Side-chain chemistry of a minibinder against Campylobacter Cas2

An exposed strand edge beside a charged helical surface poses a mixed chemical problem. A binder must pair with backbone groups, cover hydrophobic side chains and compensate polar atoms for the water they lose. This was the task for an 88-residue minibinder against the CRISPR-associated endoribonuclease Cas2 from Campylobacter. All structures and all effects of sequence changes were inferred from computational predictions, and none was measured.

Target sequence: MRYLICYDIENSKNRTKLFERLKDFGLLAVQKSVFYGELSRADKLAIKELLSKYCAKSDKAIIASVNLDFNDTLGYTKECFESKIYEII

Starting binder sequence: MSEEELLEEVLRLARRIARREVRRVKRRLGERARDYEFTARLRINPATGEIIFSAYAIRGDGEVERYLRISARDMREAIRELRRELRQ

Folding the sequences together gives this model.
Amino acid sequence: MRYLICYDIENSKNRTKLFERLKDFGLLAVQKSVFYGELSRADKLAIKELLSKYCAKSDKAIIASVNLDFNDTLGYTKECFESKIYEII
Amino acid sequence: MSEEELLEEVLRLARRIARREVRRVKRRLGERARDYEFTARLRINPATGEIIFSAYAIRGDGEVERYLRISARDMREAIRELRRELRQ
């Protein structure tokens, strides 16, 4: 299932750490604090834990299940949404 | 090597590293490793050619144990980096 993950984190160190961790899940950084991609149920739970870890009391985050149509985007190339993922284990 | 042959070699090396990392993490976690699912993935960005290999263990409640990440700009660099990793 495909998701958008959006966060608004004030602390720059925490924001950078979360960014790097989200890349490890095979997600694409489509905007500064917005990731997009396909996640398993387990990956979604893991990301929920990561958000809880790096978000302070005043920070905000959203995980949204989405049906993203490339034709409804502006300023993107088709390749932005065409990552290949190989499951090794 | 053709592009397909390069990809096959990258995947072969990634599998070897992933299996090695599973063994290493099981040794570190002991009996608690049963609570974790091991994941290893290779991602290729078609726009840049960037390759990211990641391997981590994940528990059913979402706790993550990250243990390896390797990135490369193309397949040949990925092969070199993965081979270097296997020597460690």

Binder Ala40, Leu42 and Ile44, in the first strand, paired with the target backbone between Lys84 and Ile89. The binder's first helix covered target Tyr86, Ile88 and Ile89, while its sheet reached toward target Asp24, Phe25 and Asp43. Each variant was made from, and compared with, the best binder so far, called the reference.

The first variant combined isoleucine 44 to aspartate with asparagine 45 to glutamine, and was computed to be neutral. Binder Asp44 kept the backbone hydrogen bond to target Lys84 but gave up the packing against target Tyr86. Its neighbor Gln45 only grazed target Leu27, Leu28 and Ser83. Like all neutral variants, this one left the reference unchanged.

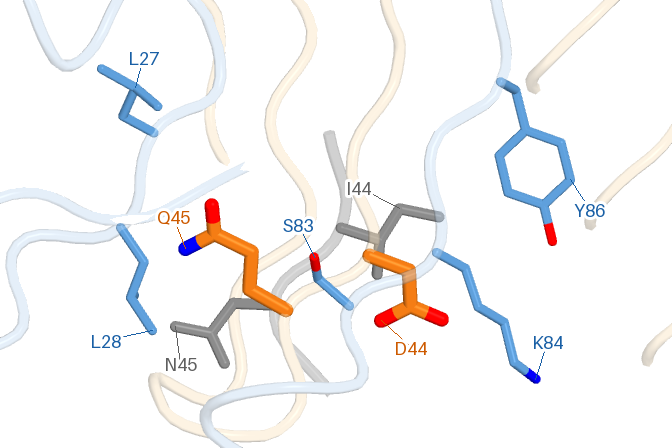
Isoleucine 44 to aspartate and asparagine 45 to glutamine, with old side chains gray, new ones orange, and target Leu27, Leu28, Ser83, Lys84 and Tyr86 blue. These views use one predicted model apiece and draw its polar contacts as dashes; the text follows the consensus of the predictions, so the two can differ.

Arginine 41 to tyrosine, in the same strand, was also computed to be neutral. Salt bridges to target Asp43 and Glu87 gave way to packing and hydrogen bonds along the backbone of target Asp24, Phe25 and Gly26. The gains may have balanced the losses.

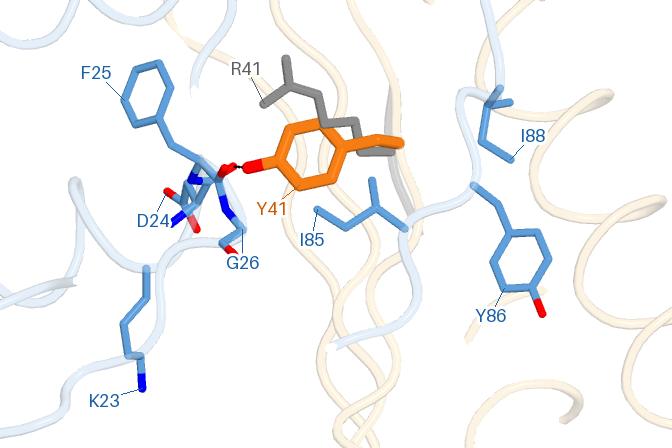
Arginine 41 to tyrosine, with target Asp24, Phe25, Gly26 and Ile85.

Tyrosine 56 to leucine with valine 64 to isoleucine, in the second and third strands, made little computed difference. Leucine lost the ring's contact with target Phe25 and the hydroxyl's bond to target Asp43, while isoleucine only brushed target Arg21 and Phe25. The tyrosine appeared dispensable in this combination.

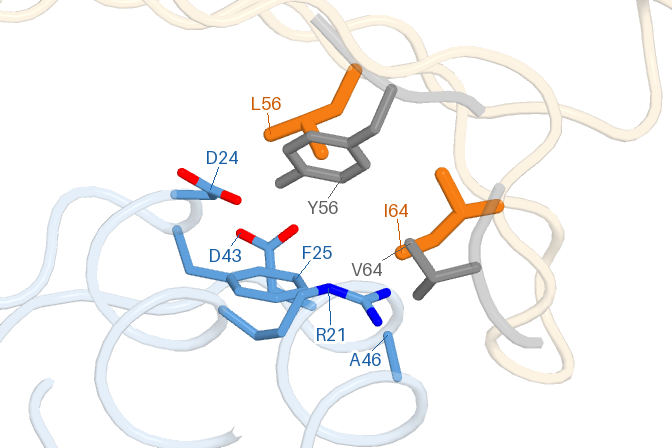
Tyrosine 56 to leucine and valine 64 to isoleucine, with target Arg21, Phe25 and Asp43.

Pairing leucine 42 to alanine with arginine 69 to glutamine was computed to be neutral. Alanine retained the strand pairing but no longer packed against target Tyr86 and Ile88. In the third strand, glutamine replaced a salt bridge to target Asp24 with a hydrogen bond to its backbone. A new salt bridge between binder Glu37 and target Arg41 may have offered some compensation.

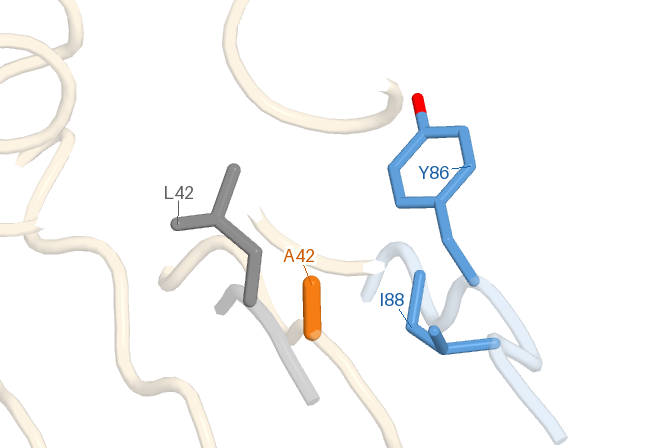
Leucine 42 to alanine, with target Tyr86 and Ile88.

In the first helix, leucine 7 to methionine left the prediction about level. Both side chains rested against target Tyr86, consistent with one hydrophobic group standing in for another.

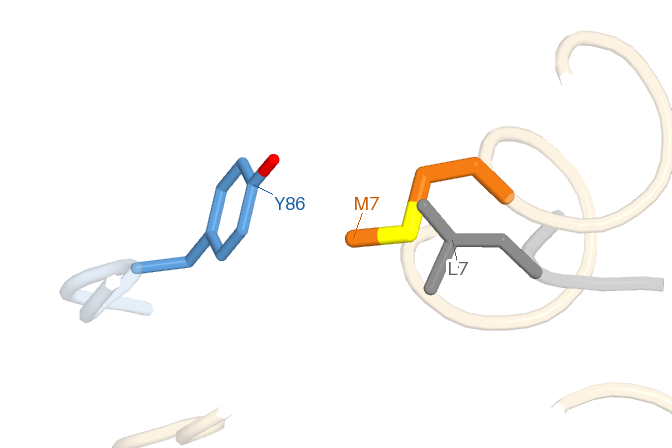
Leucine 7 to methionine, with target Tyr86.

Threonine 39 to arginine and serine 54 to isoleucine were together computed to be neutral. In the first strand, threonine had hardly reached target Ile89, whereas arginine formed a hydrogen bond with target Ser40 and a salt bridge with target Asp43. The second-strand isoleucine settled against target Asp24. The contacts did not explain why these additions brought no benefit.

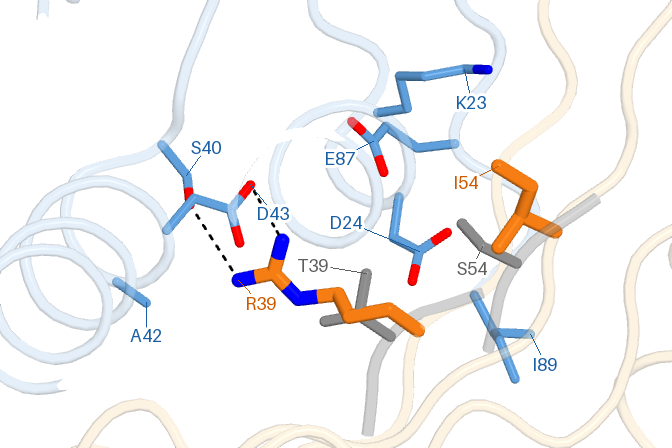
Threonine 39 to arginine and serine 54 to isoleucine, with target Asp24, Ser40 and Asp43.

Arginine 66 to methionine with arginine 69 to threonine, both in the third strand, likewise had a neutral computed effect. Position 66 had no persistent target contact before or after. Threonine stayed against target Asp24 without the salt bridge, but also removed a positive charge near target Lys23, so lost attraction and relieved repulsion may have canceled.

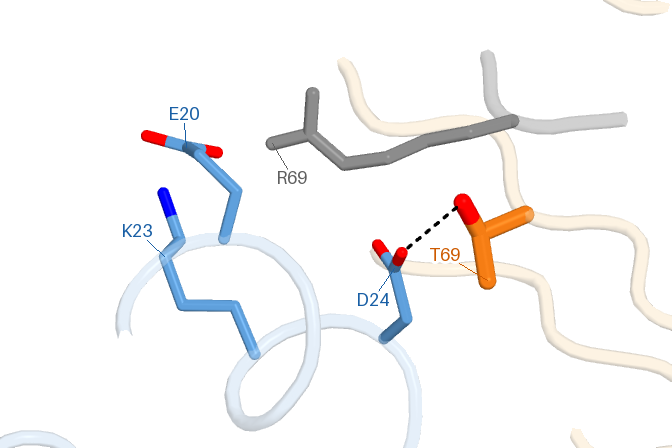
Arginine 69 to threonine, with target Glu20, Lys23 and Asp24.

Threonine 39 to arginine with arginine 43 to asparagine was computed to be favorable. Binder Arg39 again engaged target Ser40 and Asp43. Farther along the first strand, the shorter, uncharged Asn43 lay against target Ile85, where arginine had contacted target Gly26 and Ser83. The earlier neutral result with Arg39 suggested a role for position 43, but neither substitution was tested alone. Both entered the new reference.

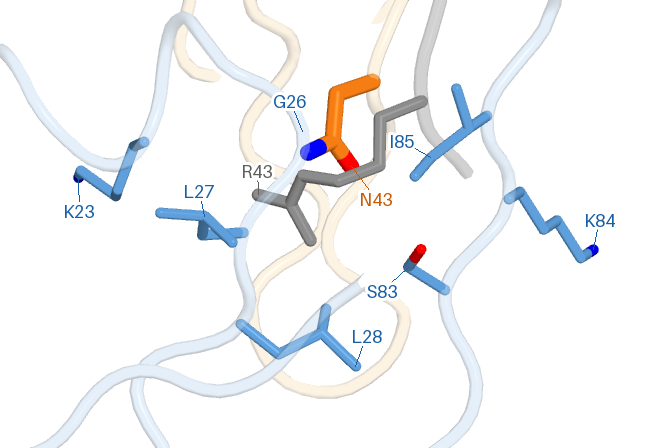
Arginine 43 to asparagine, with target Gly26, Ser83 and Ile85.

Leucine 7 to tyrosine was computed to be neutral. The ring preserved packing against target Tyr86, and its hydroxyl added a hydrogen bond to it. Losses elsewhere, including the backbone bond from binder Ala40 to target Ile89, may have offset that gain.

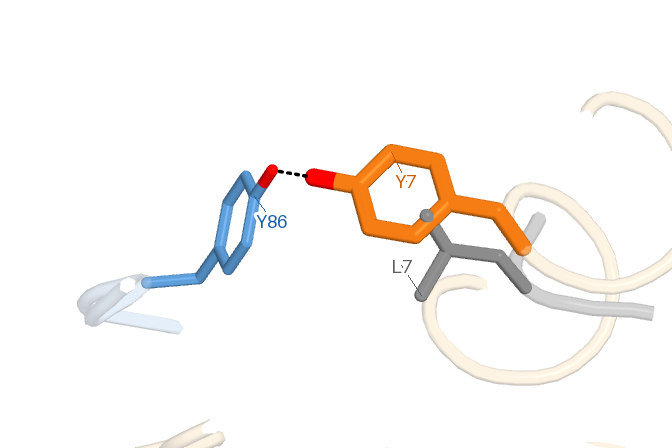
Leucine 7 to tyrosine, with target Tyr86.

For isoleucine 44 to methionine, the computed effect was again neutral. Methionine maintained both the backbone bond to target Lys84 and the packing against target Tyr86, apparently doing much the same job as isoleucine.

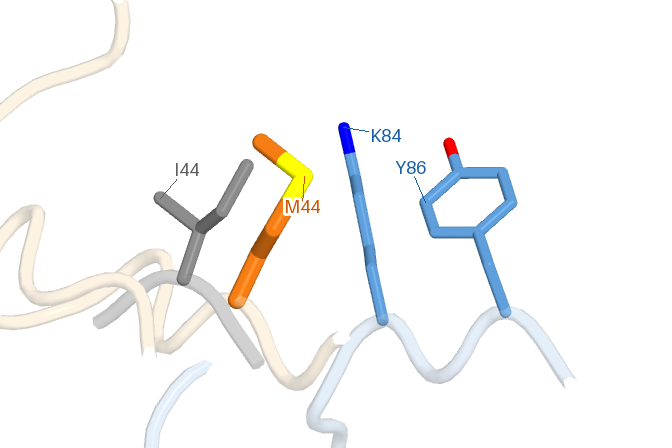
Isoleucine 44 to methionine, with target Lys84 and Tyr86.

Isoleucine 52 to glutamine with tyrosine 67 to aspartate was computed to be unfavorable, and was discarded. In the second strand, glutamine kept little of isoleucine's contact with target Lys23. In the third, tyrosine had lain against target Arg21 and Asp24 and hydrogen-bonded to the latter, while aspartate made no lasting contact. Lost packing and an added negative charge near an acidic residue were plausible causes, though the substitutions' effects could not be separated.

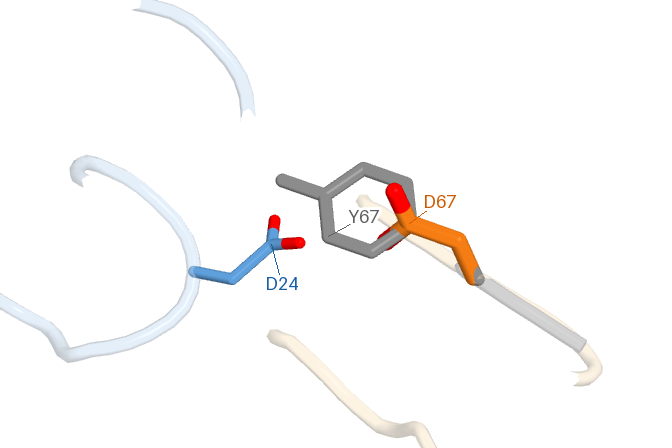
Tyrosine 67 to aspartate, with target Asp24 and the old binder laid onto the new pose.

Asparagine 45 to glutamine, this time alone, was computed to be strongly favorable and was carried forward. Asparagine had made no consistent target contact. Glutamine, longer by a methylene group, lay against target Lys23 and hydrogen-bonded to the backbone of target Leu27 and Ala29. Binder Arg41 and Asn43 also gained bonds to the backbone of target Asp24 and Lys23, respectively.

The extra reach probably brought the amide, which can both donate and accept hydrogen bonds, within range of these backbone partners. Yet the same substitution had been part of the neutral first variant, where the binder carried Thr39, Arg43 and Asp44. Its value therefore seemed to depend on the surrounding strand.

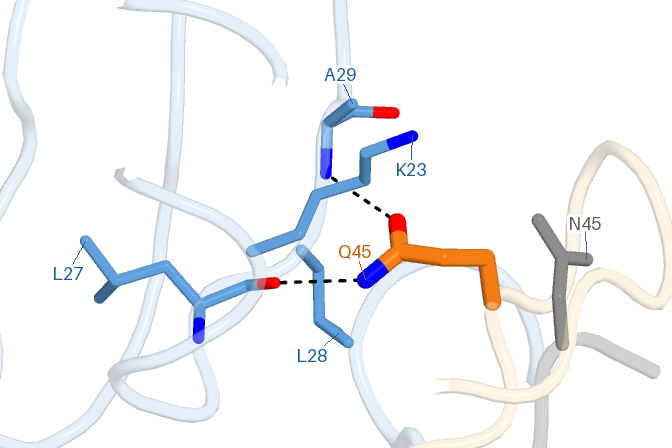
Asparagine 45 to glutamine, with target Lys23, Leu27, Leu28 and Ala29.

In the third strand, glycine 62 to phenylalanine was computed to be unfavorable and was not kept. Glycine had skimmed target Ala42, Leu45 and Ala46, but the ring found no stable partner. The contacts gave no clear cause, although added bulk or the loss of glycine's backbone freedom could have disturbed the fit.

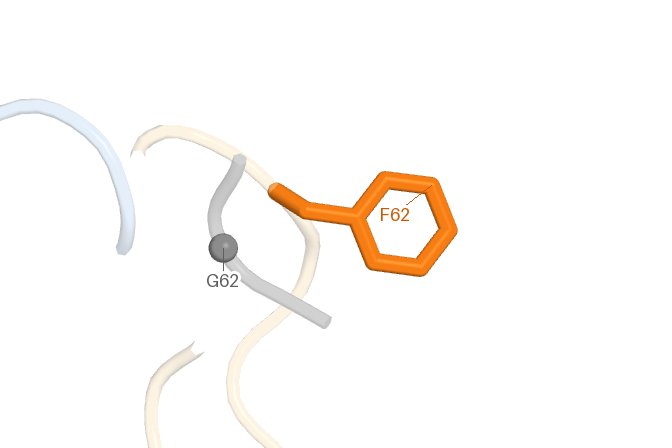
Glycine 62 to phenylalanine, with the old binder laid onto the new pose and no target residue close enough to draw.

Tyrosine 56 to phenylalanine was computed to be neutral. The ring still rested on target Phe25, while the hydrogen bond to target Asp43 disappeared. As with the earlier leucine, the hydroxyl seemed to matter little.

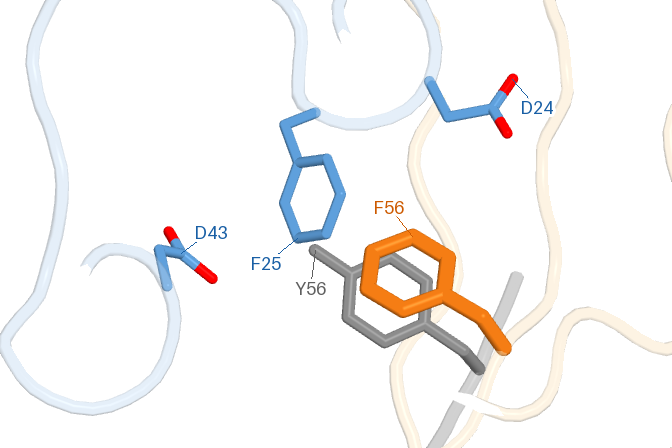
Tyrosine 56 to phenylalanine, with target Asp24, Phe25 and Asp43.

Valine 64 to serine was computed to be favorable and joined the reference. Valine had made only glancing contact with target Ala46, whereas serine hydrogen-bonded to target Arg21. Nearby, binder Ile58 gained packing against target Ala46. A small hydroxyl probably suited the charged arginine better than valine or the isoleucine tried earlier. Other contacts shifted at binder positions 41, 43 and 54, but the same shifts had accompanied the two preceding variants, making them an unlikely explanation.

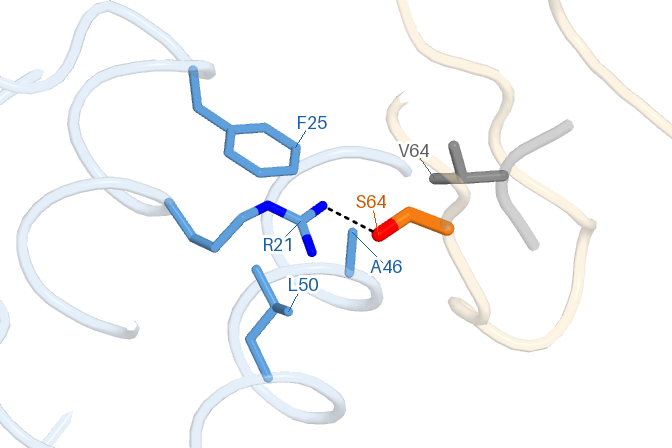
Valine 64 to serine, with target Arg21, Phe25, Ala46 and Leu50.

Arginine 39 to lysine produced no appreciable computed change. The salt bridge to target Asp43 survived, suggesting that either positively charged side chain could serve.

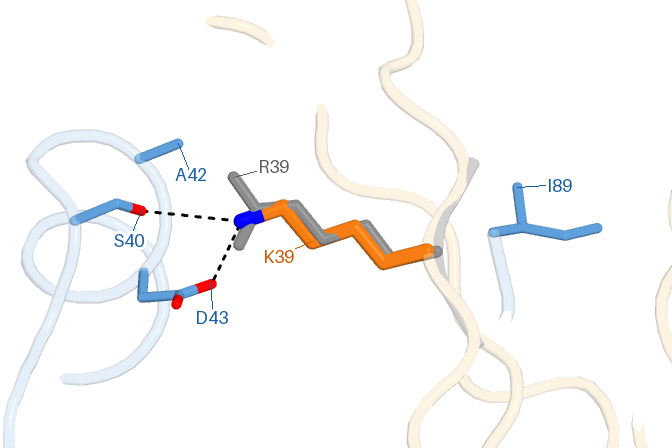
Arginine 39 to lysine, with target Ser40 and Asp43.

Also computed to be neutral was leucine 42 to phenylalanine. It preserved the backbone bond to target Tyr86 and the packing against target Tyr86 and Ile88. Together with the alanine variant, this suggested considerable tolerance for side-chain size here.

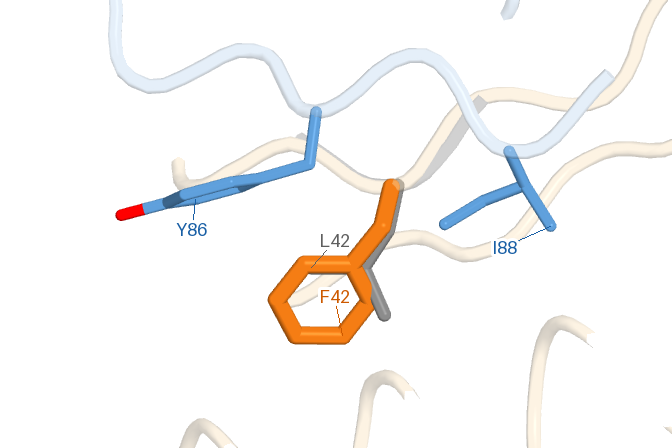
Leucine 42 to phenylalanine, with target Tyr86 and Ile88.

Alanine 40 to leucine was computed to be unfavorable, so alanine stayed. Leucine kept the backbone bond to target Ile88 but lost that to target Ile89, along with packing against both. Binder Ser64 also lost its bond to target Arg21. The larger side chain probably could not fit where a methyl group had allowed the strands to lie close.

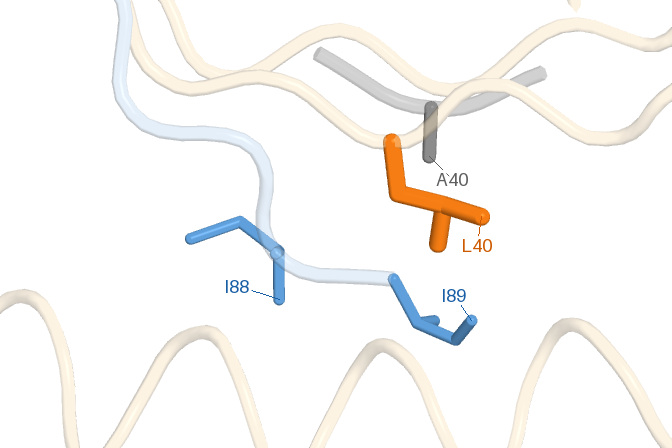
Alanine 40 to leucine, with target Ile88 and Ile89.

Valine 22 to isoleucine, in the first helix, was computed to be neutral. A marginal contact with target Ile89 became fuller packing, which perhaps added little because binder Ala18 and Ala40 already covered that residue.

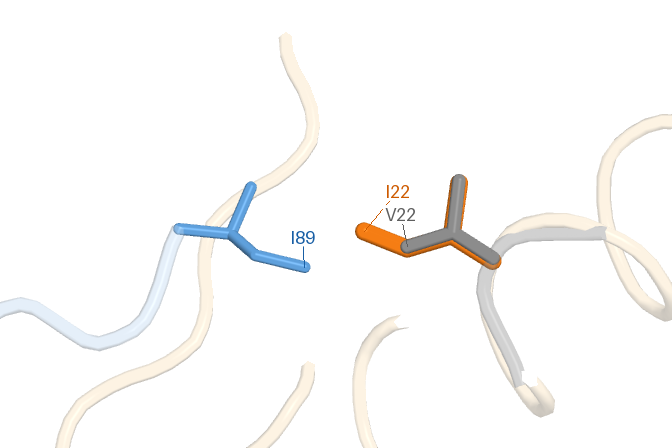
Valine 22 to isoleucine, with target Ile89.

The best design overall carried threonine 39 to arginine, arginine 43 to asparagine, asparagine 45 to glutamine and valine 64 to serine. It was computed to be far more favorable than the starting binder, and its interface was predicted with confidence.

Final binder sequence: MSEEELLEEVLRLARRIARREVRRVKRRLGERARDYEFRARLNIQPATGEIIFSAYAIRGDGESERYLRISARDMREAIRELRRELRQ

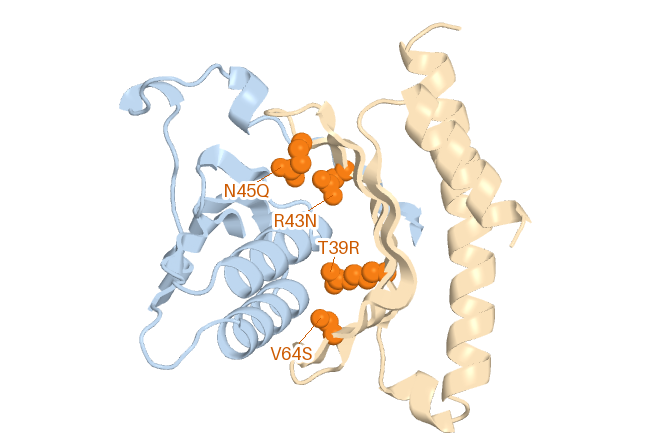
The final complex, with the target pale blue, the binder pale orange and the side chains that differ from the start as orange spheres.

Taken together, the predictions favored a binder whose positions 40, 42 and 44 paired with the backbone of the target's terminal segment, with small alanine at 40 and a helix covering target Tyr86, Ile88 and Ile89. The gains came from polar side chains of suitable reach. Chief among them was glutamine at 45, meeting the backbone of target Leu27 and Ala29 in a binder that had asparagine at 43 and a positive charge at 39 facing target Asp43. Serine at 64, directed toward target Arg21, added a further gain.

Binder positions 7, 22, 42, 44 and 56 accepted other hydrophobic or aromatic side chains without predicted benefit. The predictions argued against bulky residues at 40 and 62, and against replacing the packing side chains at 52 and 67 together with glutamine and aspartate.